The target is a PDZ domain-containing protein from Streptomyces, and the sequence shown may be just one domain of it. The site is a mixed surface of strand, loop and helix, with several arginines among acidic, polar and hydrophobic residues. The binder is an antibody Fv. All structures and binding outcomes here are computed predictions, and none comes from an assay.

Target sequence: MKRQTAVAPAPAPSTAPRTAPSAPVVTRLGVEVADDRRPGALVVAVHVPGPGSSAGLVRGDVLLSFGATRVDSAADLARAVARARPGDAVELTVRRRGGGHQQLTAVPGIVT

Starting design: VH: EVQLVESGGGLVQPGGSLRLSCAASGFNLSNAILSWVRQAPGKGLEWVATIDSSRGSTYYLDSVKGRFTISRDSSKNTLYLQMNSLRAEDTAVYYCAPNNLSPTSYWGQGTLVTVSS VL: DIQMTQSPSSLSASVGDRVTITCKASQNVYYRLAWYQQKPGKAPKTLIYLASSRATGVPSRFSGSGSGTDFTLTISSLQPEDFATYFCLQSRPNRLTFGQGTKVEIK

Predicted structure:
Amino acid sequence: MKRQTAVAPAPAPSTAPRTAPSAPVVTRLGVEVADDRRPGALVVAVHVPGPGSSAGLVRGDVLLSFGATRVDSAADLARAVARARPGDAVELTVRRRGGGHQQLTAVPGIVT
Amino acid sequence: EVQLVESGGGLVQPGGSLRLSCAASGFNLSNAILSWVRQAPGKGLEWVATIDSSRGSTYYLDSVKGRFTISRDSSKNTLYLQMNSLRAEDTAVYYCAPNNLSPTSYWGQGTLVTVSS
Amino acid sequence: DIQMTQSPSSLSASVGDRVTITCKASQNVYYRLAWYQQKPGKAPKTLIYLASSRATGVPSRFSGSGSGTDFTLTISSLQPEDFATYFCLQSRPNRLTFGQGTKVEIK
């Protein structure tokens, strides 16, 4: 078991690329997300270890769905993750850098 | 697995009311985007209404706005379409349609609504 | 509203043929496009979601491509069970719009 720092607090001013005063939204997936020009939640940081890194999320992925929930913004993802049952597997659809889509499985809310 | 089962269709006179139900199993409606879609005999598919449970918002086809109400009951995991002031052009098979966000987006089997004198 | 123009409205093809169906959106829908198959008397079946991702259990001969306004469904080798009507659907806003459908007939 790798010891890693998980991040759960409300965002403080972050160095992630964005216009001021926007901050990335930290989620219980162990990722920080921001809005993208297109619909979705752009992954700007992936915390290791965490549900997002275990599911295969990488910086630059755009999350398009979280289970049955459509994700059009960082706030959409944050709400969807907050409503998910910890420990339940959830299917994600992401758009990869380079244009492909991929299905990932994450287990939110269990981060050590 | 994921199943959507529509019910509540039937024969109704113009101006009448009917409530359609869509019982969901295998996923939780509280976070879902779901739609009612209809198909008149021999015609294509027509969107009727959407509920976005995560944002708490509803959307309607212009010709049904004010007459139809989409809603859900989370305790019964059931989506509803309340149809009032029914007209002959509302005659169709009504489907509970999935979002198009995941590989398990399945349609229900449909329920027939006939509006006729 | 976003108009979806689907073409052709019908086609006839032989088993084994490559079949291509197109949808054009009147506005940018990004990747919020799906393809459905419907057989007579049956509910629609999801083939493709998010423009290019196959739904569970959909054979690999079905593929979707495109983004923005121009989208294509391809059946790489038509099978007898593929006789059906095919619809595209845009869902960029929560006000959905279907294409008019393409009826695929086997020669």

Numbering runs sequentially along each chain, without an antibody numbering scheme. Binder residues are marked heavy or light. At the start, heavy L101 lies against target S65, T69 and R70, and heavy R55 pairs with target D72 and D76. The light chain reaches from target R38 and P39 across to R95, H101 and Q103. Each round edits the template, meaning the best design so far, and is judged against it.

## Round 1

The predicted effect of light S52->Q on binding is a reduction. This CDR-L2 serine hydrogen-bonds to target H101. Glutamine can also form hydrogen bonds, but its polar end sits farther from the backbone and may overshoot the histidine. The variant has no reliable pose in which to check this, and the template stays.

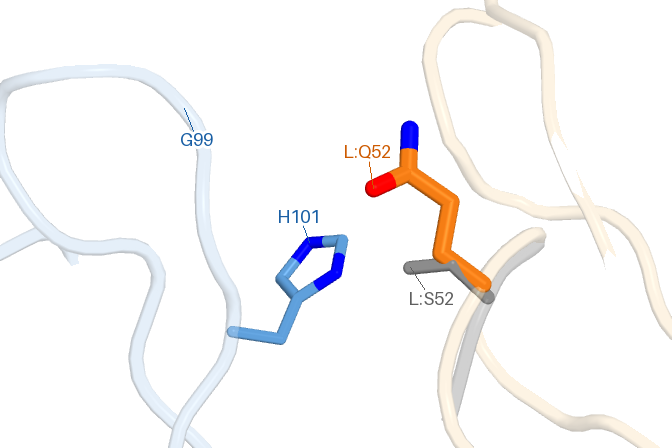
Light S52->Q overlaid on the template's pose near target G99 and H101, with the old side chain gray, the new one orange and target residues blue. In every panel, a dashed line is a polar contact in that particular model; the text goes by what most predictions agree on, which may be fewer bonds.

## Round 2

For this binder, light Y31->T is predicted to hinder binding. The CDR-L1 tyrosine lies against target R95 and hydrogen-bonds to it. Threonine keeps a hydroxyl but is probably too short to do either job. The variant's placement is uncertain, and the edit is dropped.

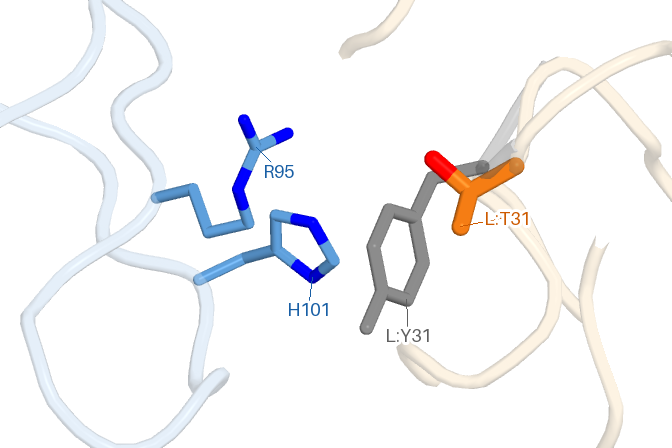
Light Y31->T with target R95 and H101.

## Round 3

With heavy A32->V, the modelled interface is likely worse than the template's. The alanine, in CDR-H1, only grazes target A68. A branched valine might crowd the loop, but the variant cannot be placed with confidence and so faint a contact explains little. Alanine stays.

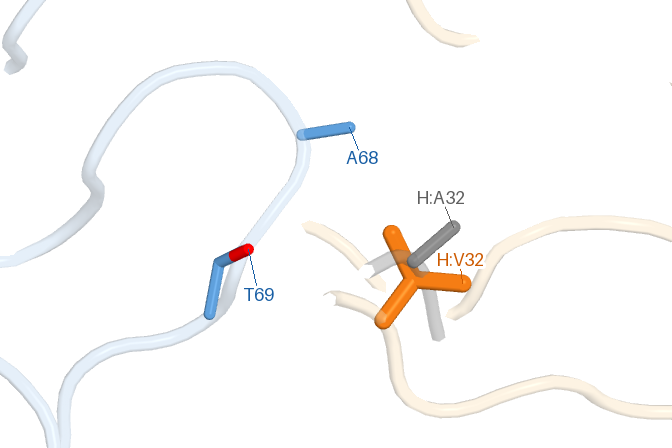
Heavy A32->V with target A68 and T69.

## Round 4

Light Y49->V brings a reduction in predicted binding. Although it is a framework residue, the tyrosine reaches target Q103 with a hydrogen bond. Valine has neither the length nor a polar group, which plausibly accounts for the loss. No dependable pose emerges, and tyrosine is kept.

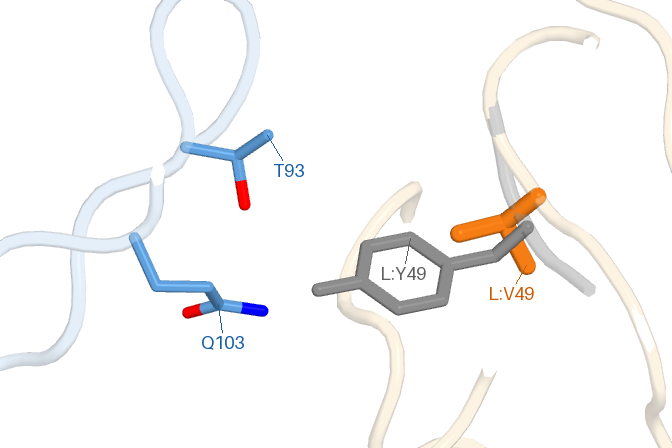
Light Y49->V with target T93 and Q103.

## Round 5

Together, heavy S54->R, light Y30->K and light S52->Q are expected to hinder binding. Heavy S54, in CDR-H2, brushes target T69, R79 and R83, while light Y30, in CDR-L1, rests on target R38 and P39. Both edits bring positive charge toward arginines and may be repelled. However, the pose is unresolved and light S52->Q was already unfavorable alone, so neither can be blamed separately. All three are dropped.

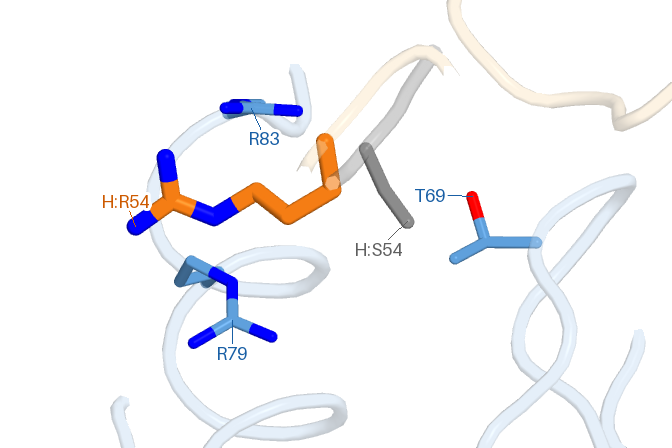
Heavy S54->R overlaid on the template's pose near target T69, R79 and R83.

## Round 6

The computed interface for light L50->D is likely worse than the template's. This CDR-L2 leucine covers target L64 and T93, and its backbone hydrogen-bonds to target H101. Aspartate would trade that nonpolar cover for a charge that is costly to bury against a leucine. That remains an inference, as the variant finds no clear position. Leucine stays.

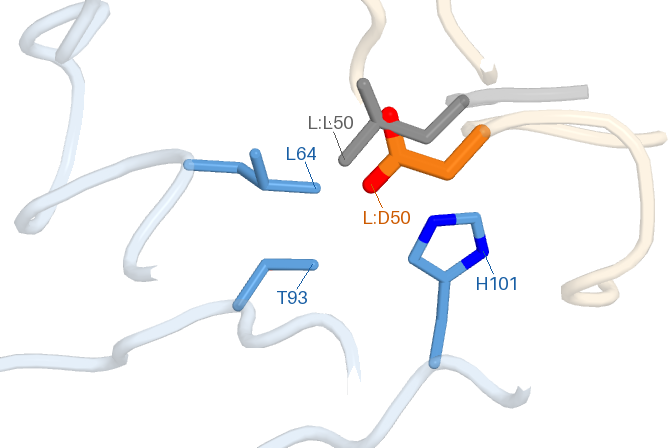
Light L50->D overlaid on the template's pose near target L64, T93 and H101.

## Round 7

The effect of light Y31->D on predicted binding is an improvement. Tyrosine's packing and hydrogen bond with target R95 give way to a salt bridge. Since threonine fared worse here, the gain probably comes from the negative charge and not merely from a smaller side chain.

The neighbors adjust too: light R32 shifts its packing from target R70 to P39, and light L50 from target T93 to H101. This variant becomes the template.

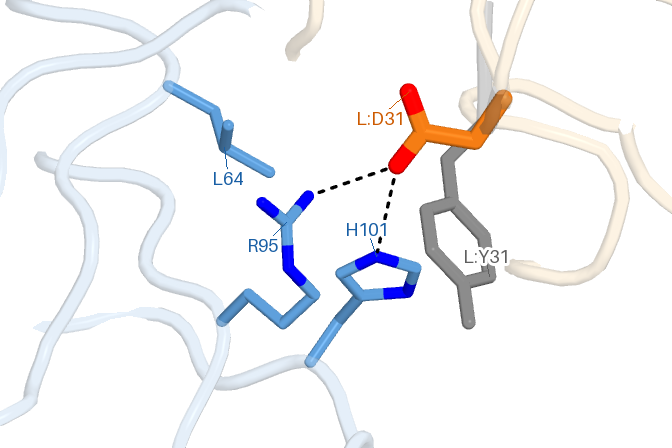
Light Y31->D with target L64, R95 and H101.

## Round 8

Heavy N99->D, light D31->Q and light N94->T together are predicted to hinder binding severely. In this template, heavy N99 in CDR-H3 only skims target R70, while light N94 in CDR-L3 hydrogen-bonds to it. Neutral glutamine at light 31 cannot keep the salt bridge to target R95. That is a plausible cause, but three edits and an uncertain pose leave the matter open. None is kept.

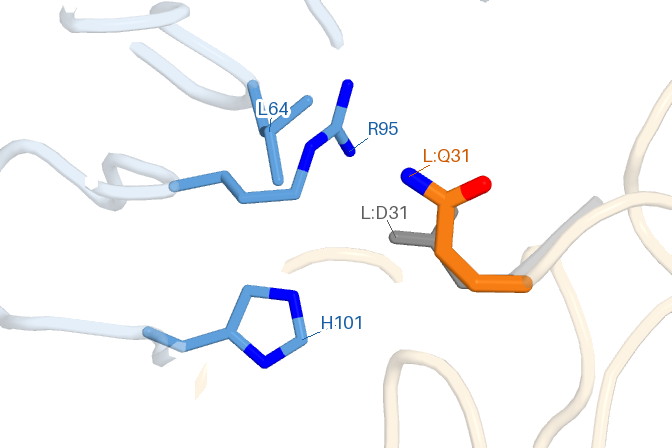
Light D31->Q overlaid on the template's pose near target L64, R95 and H101.

## Round 9

With heavy N100->R, light Y30->E and light N94->D, the modelled interface is likely far worse than the template's. Heavy N100, in CDR-H3, has no stable contact with the target. The two new acids might seem to suit target R38 and R70, but they replace a ring resting on R38 and P39 and an existing hydrogen bond to R70. The variant yields no trustworthy pose, so the cause cannot be narrowed down. The template stands.

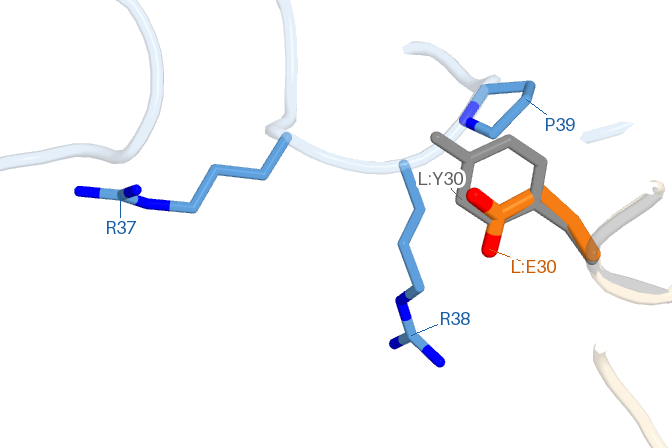
Light Y30->E overlaid on the template's pose near target R37, R38 and P39.

## Round 10

The computed effect of heavy N99->R on binding is a reduction. The asparagine makes only a glancing contact with target R70, and the arginine finds no lasting partner. A long, positive side chain may fit poorly so near R70, though the contacts say little about why. Asparagine stays.

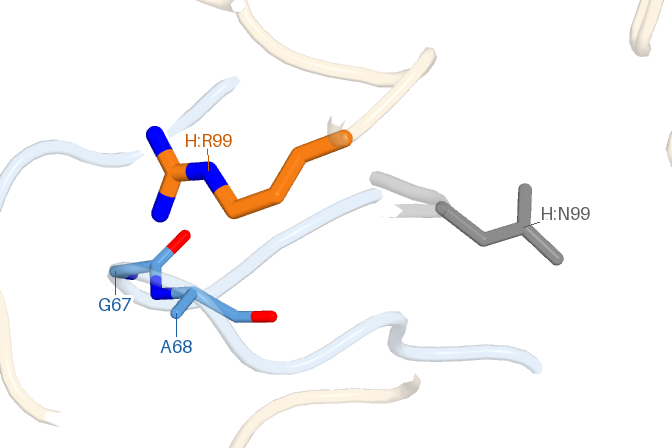
Heavy N99->R near target G67 and A68, with the old binder overlaid on the new pose.

## Round 11

Light D31->A is expected to hinder binding greatly. Alanine removes the carboxylate that pairs with target R95, and the complex can no longer be modelled with confidence. As a lone edit, it is good evidence that the salt bridge helps anchor this design. Aspartate is retained.

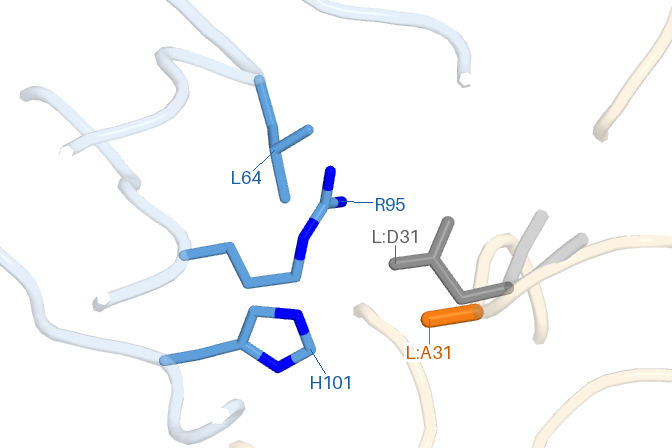
Light D31->A with target L64, R95 and H101.

## Round 12

For heavy S30->E, the predicted interface is likely about equal to the template's. The CDR-H1 serine sits at the rim, just within reach of target R83. Glutamate could in principle pair with that arginine but makes no consistent contact, so it probably stays in solvent. The template is unchanged.

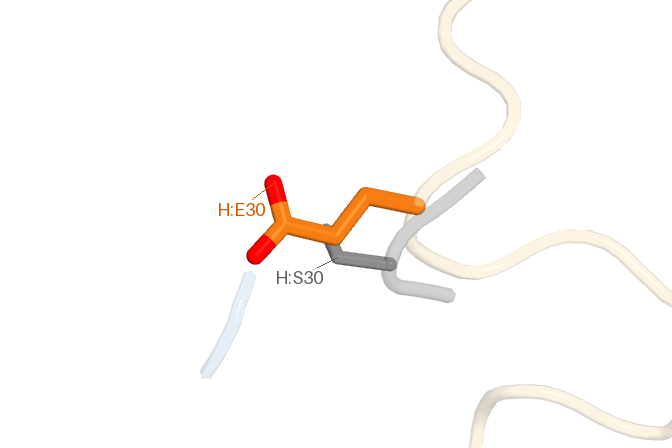
Heavy S30->E, with no target residue close enough to be drawn.

## Round 13

The joint effect of heavy R55->Q, heavy N100->I and light D31->I is a large reduction in predicted binding. Heavy R55, in CDR-H2, forms a salt bridge with target D76, despite the like charge of target R79 nearby. Light D31 forms another with target R95, and neither replacement can keep its bridge. Heavy N100 has no regular contact to lose.

The variant's pose is unclear. Losing the light aspartate could be explanation enough, given round 11, so the worth of heavy R55 is not isolated. The edits are discarded.

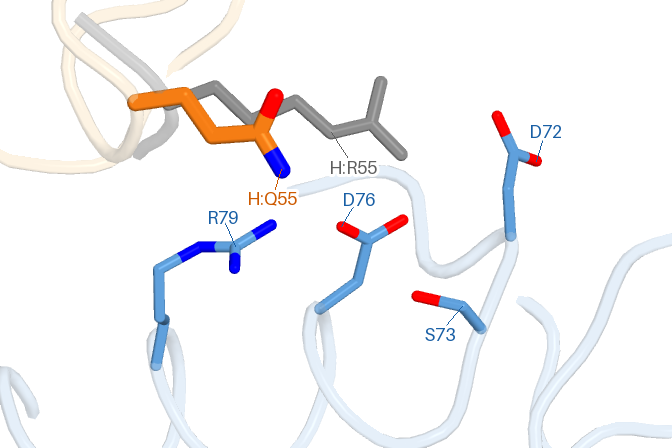
Heavy R55->Q overlaid on the template's pose near target D72, S73, D76 and R79.

## Round 14

In combination, heavy T58->I, light R32->F and light S53->N are predicted to help binding. Light R32, in CDR-L1, touches target P39, hydrogen-bonds to the backbone of V71 and pairs with D72, but it also sits near the positive charges of R70 and R95. Phenylalanine gives up the polar bonds and lies against target P39, L64 and R70. A neutral ring may suit this spot because it covers nonpolar surface without repulsion.

In CDR-L2, light N53 keeps the serine's hydrogen bond to target H101 and adds packing against it. Heavy 58, in CDR-H2, has no steady contact before or after. The pose shifts, adding packing between heavy R55 and target D72 and between light D31 and target H101. No single edit can take the credit, and all three enter the template.

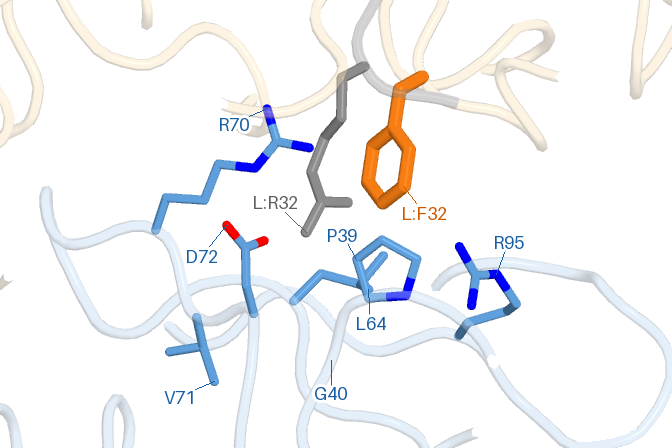
Light R32->F with target P39, G40, L64, R70, V71, D72 and R95.

## Round 15

The modelled interface for heavy L101->T, light N53->S and light P93->S is likely worse than the template's. At heavy 101, in CDR-H3, threonine keeps the backbone hydrogen bond to target T93 but loses leucine's packing on L64 and R70. Light S53 still hydrogen-bonds to target H101 without lying against it. In CDR-L3, light P93 rests on target D72, whereas serine merely brushes R70.

The pose moves, and light R92 gains contact with target P39 and a salt bridge to D72, close to the like charge of R70. Meanwhile, light F32 loses its packing on target L64, and heavy R55 on target D72. The combined loss of close packing probably outweighs the new bridge, and the edits are dropped.

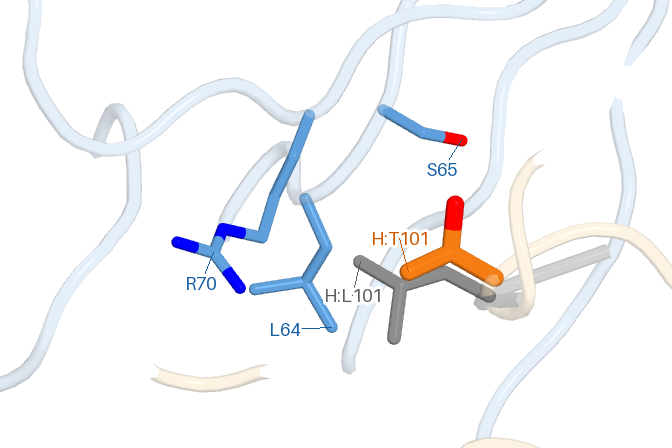
Heavy L101->T with target L64, S65 and R70.

## Round 16

The predicted effect of light N53->K on binding is a large reduction. Lysine still lies against target H101 but loses the hydrogen bond that both asparagine and serine make. Packing alone seems insufficient here, and added positive charge may be unwelcome on this arginine-rich surface. Asparagine stays.

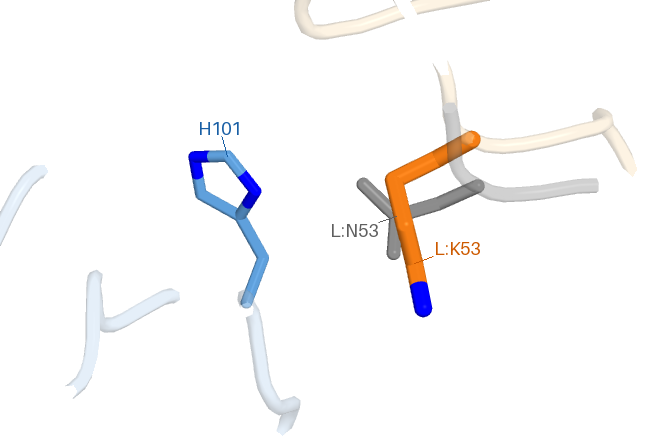
Light N53->K with target H101.

## Round 17

As a set, heavy S54->D, light Y30->H and light F32->E are expected to hinder binding. Heavy 54 exchanges a backbone hydrogen bond to target R79 for salt bridges with R79 and R83. Light H30 rests on target R38 and P39, as tyrosine does. Light E32 pairs with target R70, but approaches the like charge of D72 and gives up the ring's packing on P39, L64 and R70.

The pose shifts, and heavy R55 loses its packing on target D72. The new salt bridges apparently do not repay these costs, although the edits cannot be judged separately. None is carried forward.

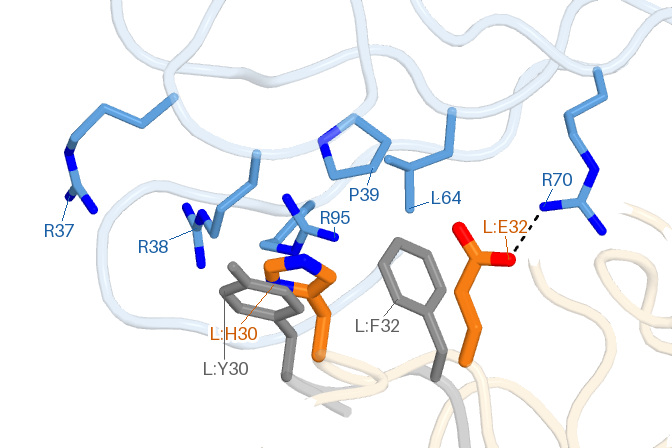
Light F32->E and light Y30->H with target R37, R38, P39, L64, R70 and R95.

## Round 18

With heavy S102->R, the computed interface is likely better than the template's. This CDR-H3 serine has no persistent contact with the target. Arginine lies along target G67 and A68 and hydrogen-bonds to the backbone of G67. Its length probably lets it reach a loop whose small residues leave the backbone accessible. The edit joins the template.

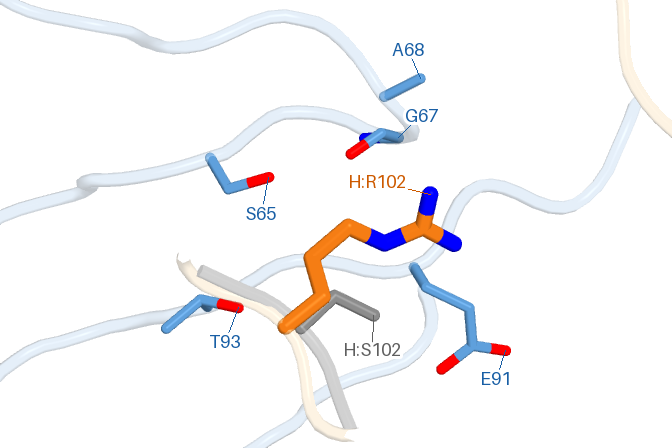
Heavy S102->R with target S65, G67, A68, E91 and T93.

## The final design

The best design overall is the round 18 variant, carrying heavy T58->I and S102->R with light Y31->D, R32->F and S53->N. Its predicted binding is far better than the starting design's, and its interface is modelled with confidence.

Final design: VH: EVQLVESGGGLVQPGGSLRLSCAASGFNLSNAILSWVRQAPGKGLEWVATIDSSRGSIYYLDSVKGRFTISRDSSKNTLYLQMNSLRAEDTAVYYCAPNNLRPTSYWGQGTLVTVSS VL: DIQMTQSPSSLSASVGDRVTITCKASQNVYDFLAWYQQKPGKAPKTLIYLASNRATGVPSRFSGSGSGTDFTLTISSLQPEDFATYFCLQSRPNRLTFGQGTKVEIK

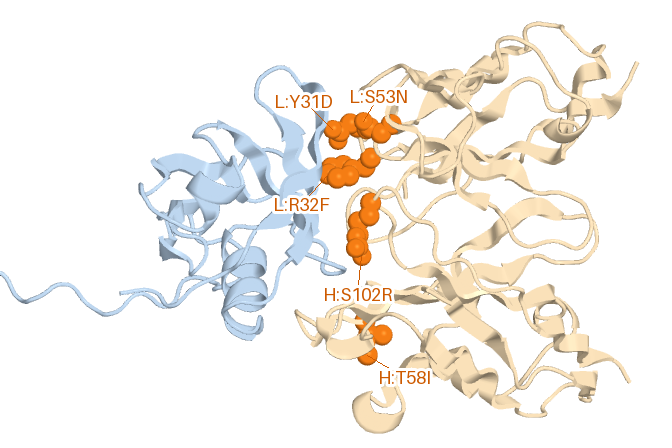
The whole final complex, with the target pale blue, the binder pale orange and side chains that differ from the start as orange spheres.

## What the target wants

The predictions favor an aspartate at light 31 facing target R95, and a hydrogen-bonding side chain such as asparagine at light 53 facing target H101. They also favor arginine at heavy 102, reaching the target's G67 loop, and tyrosine at light 49 for target Q103.

Around target L64, the favored side chains are nonpolar: leucines at light 50 and heavy 101, and phenylalanine at light 32. Light Y30 covers target R38 and P39, light P93 lies against target P39, R70 and D72, and heavy R55 pairs with target D72 and D76. Of these, only light L50 was tested alone, so the others are less certain.

The predictions argue against removing the charge at light 31, putting an acid at light 50, or using lysine at light 53, arginine at heavy 99, glutamine at light 52 or valine at heavy 32. Despite the target's many arginines, adding acids is not favored in general. An acid appears to pay where it forms a salt bridge without disturbing the nonpolar packing around target L64.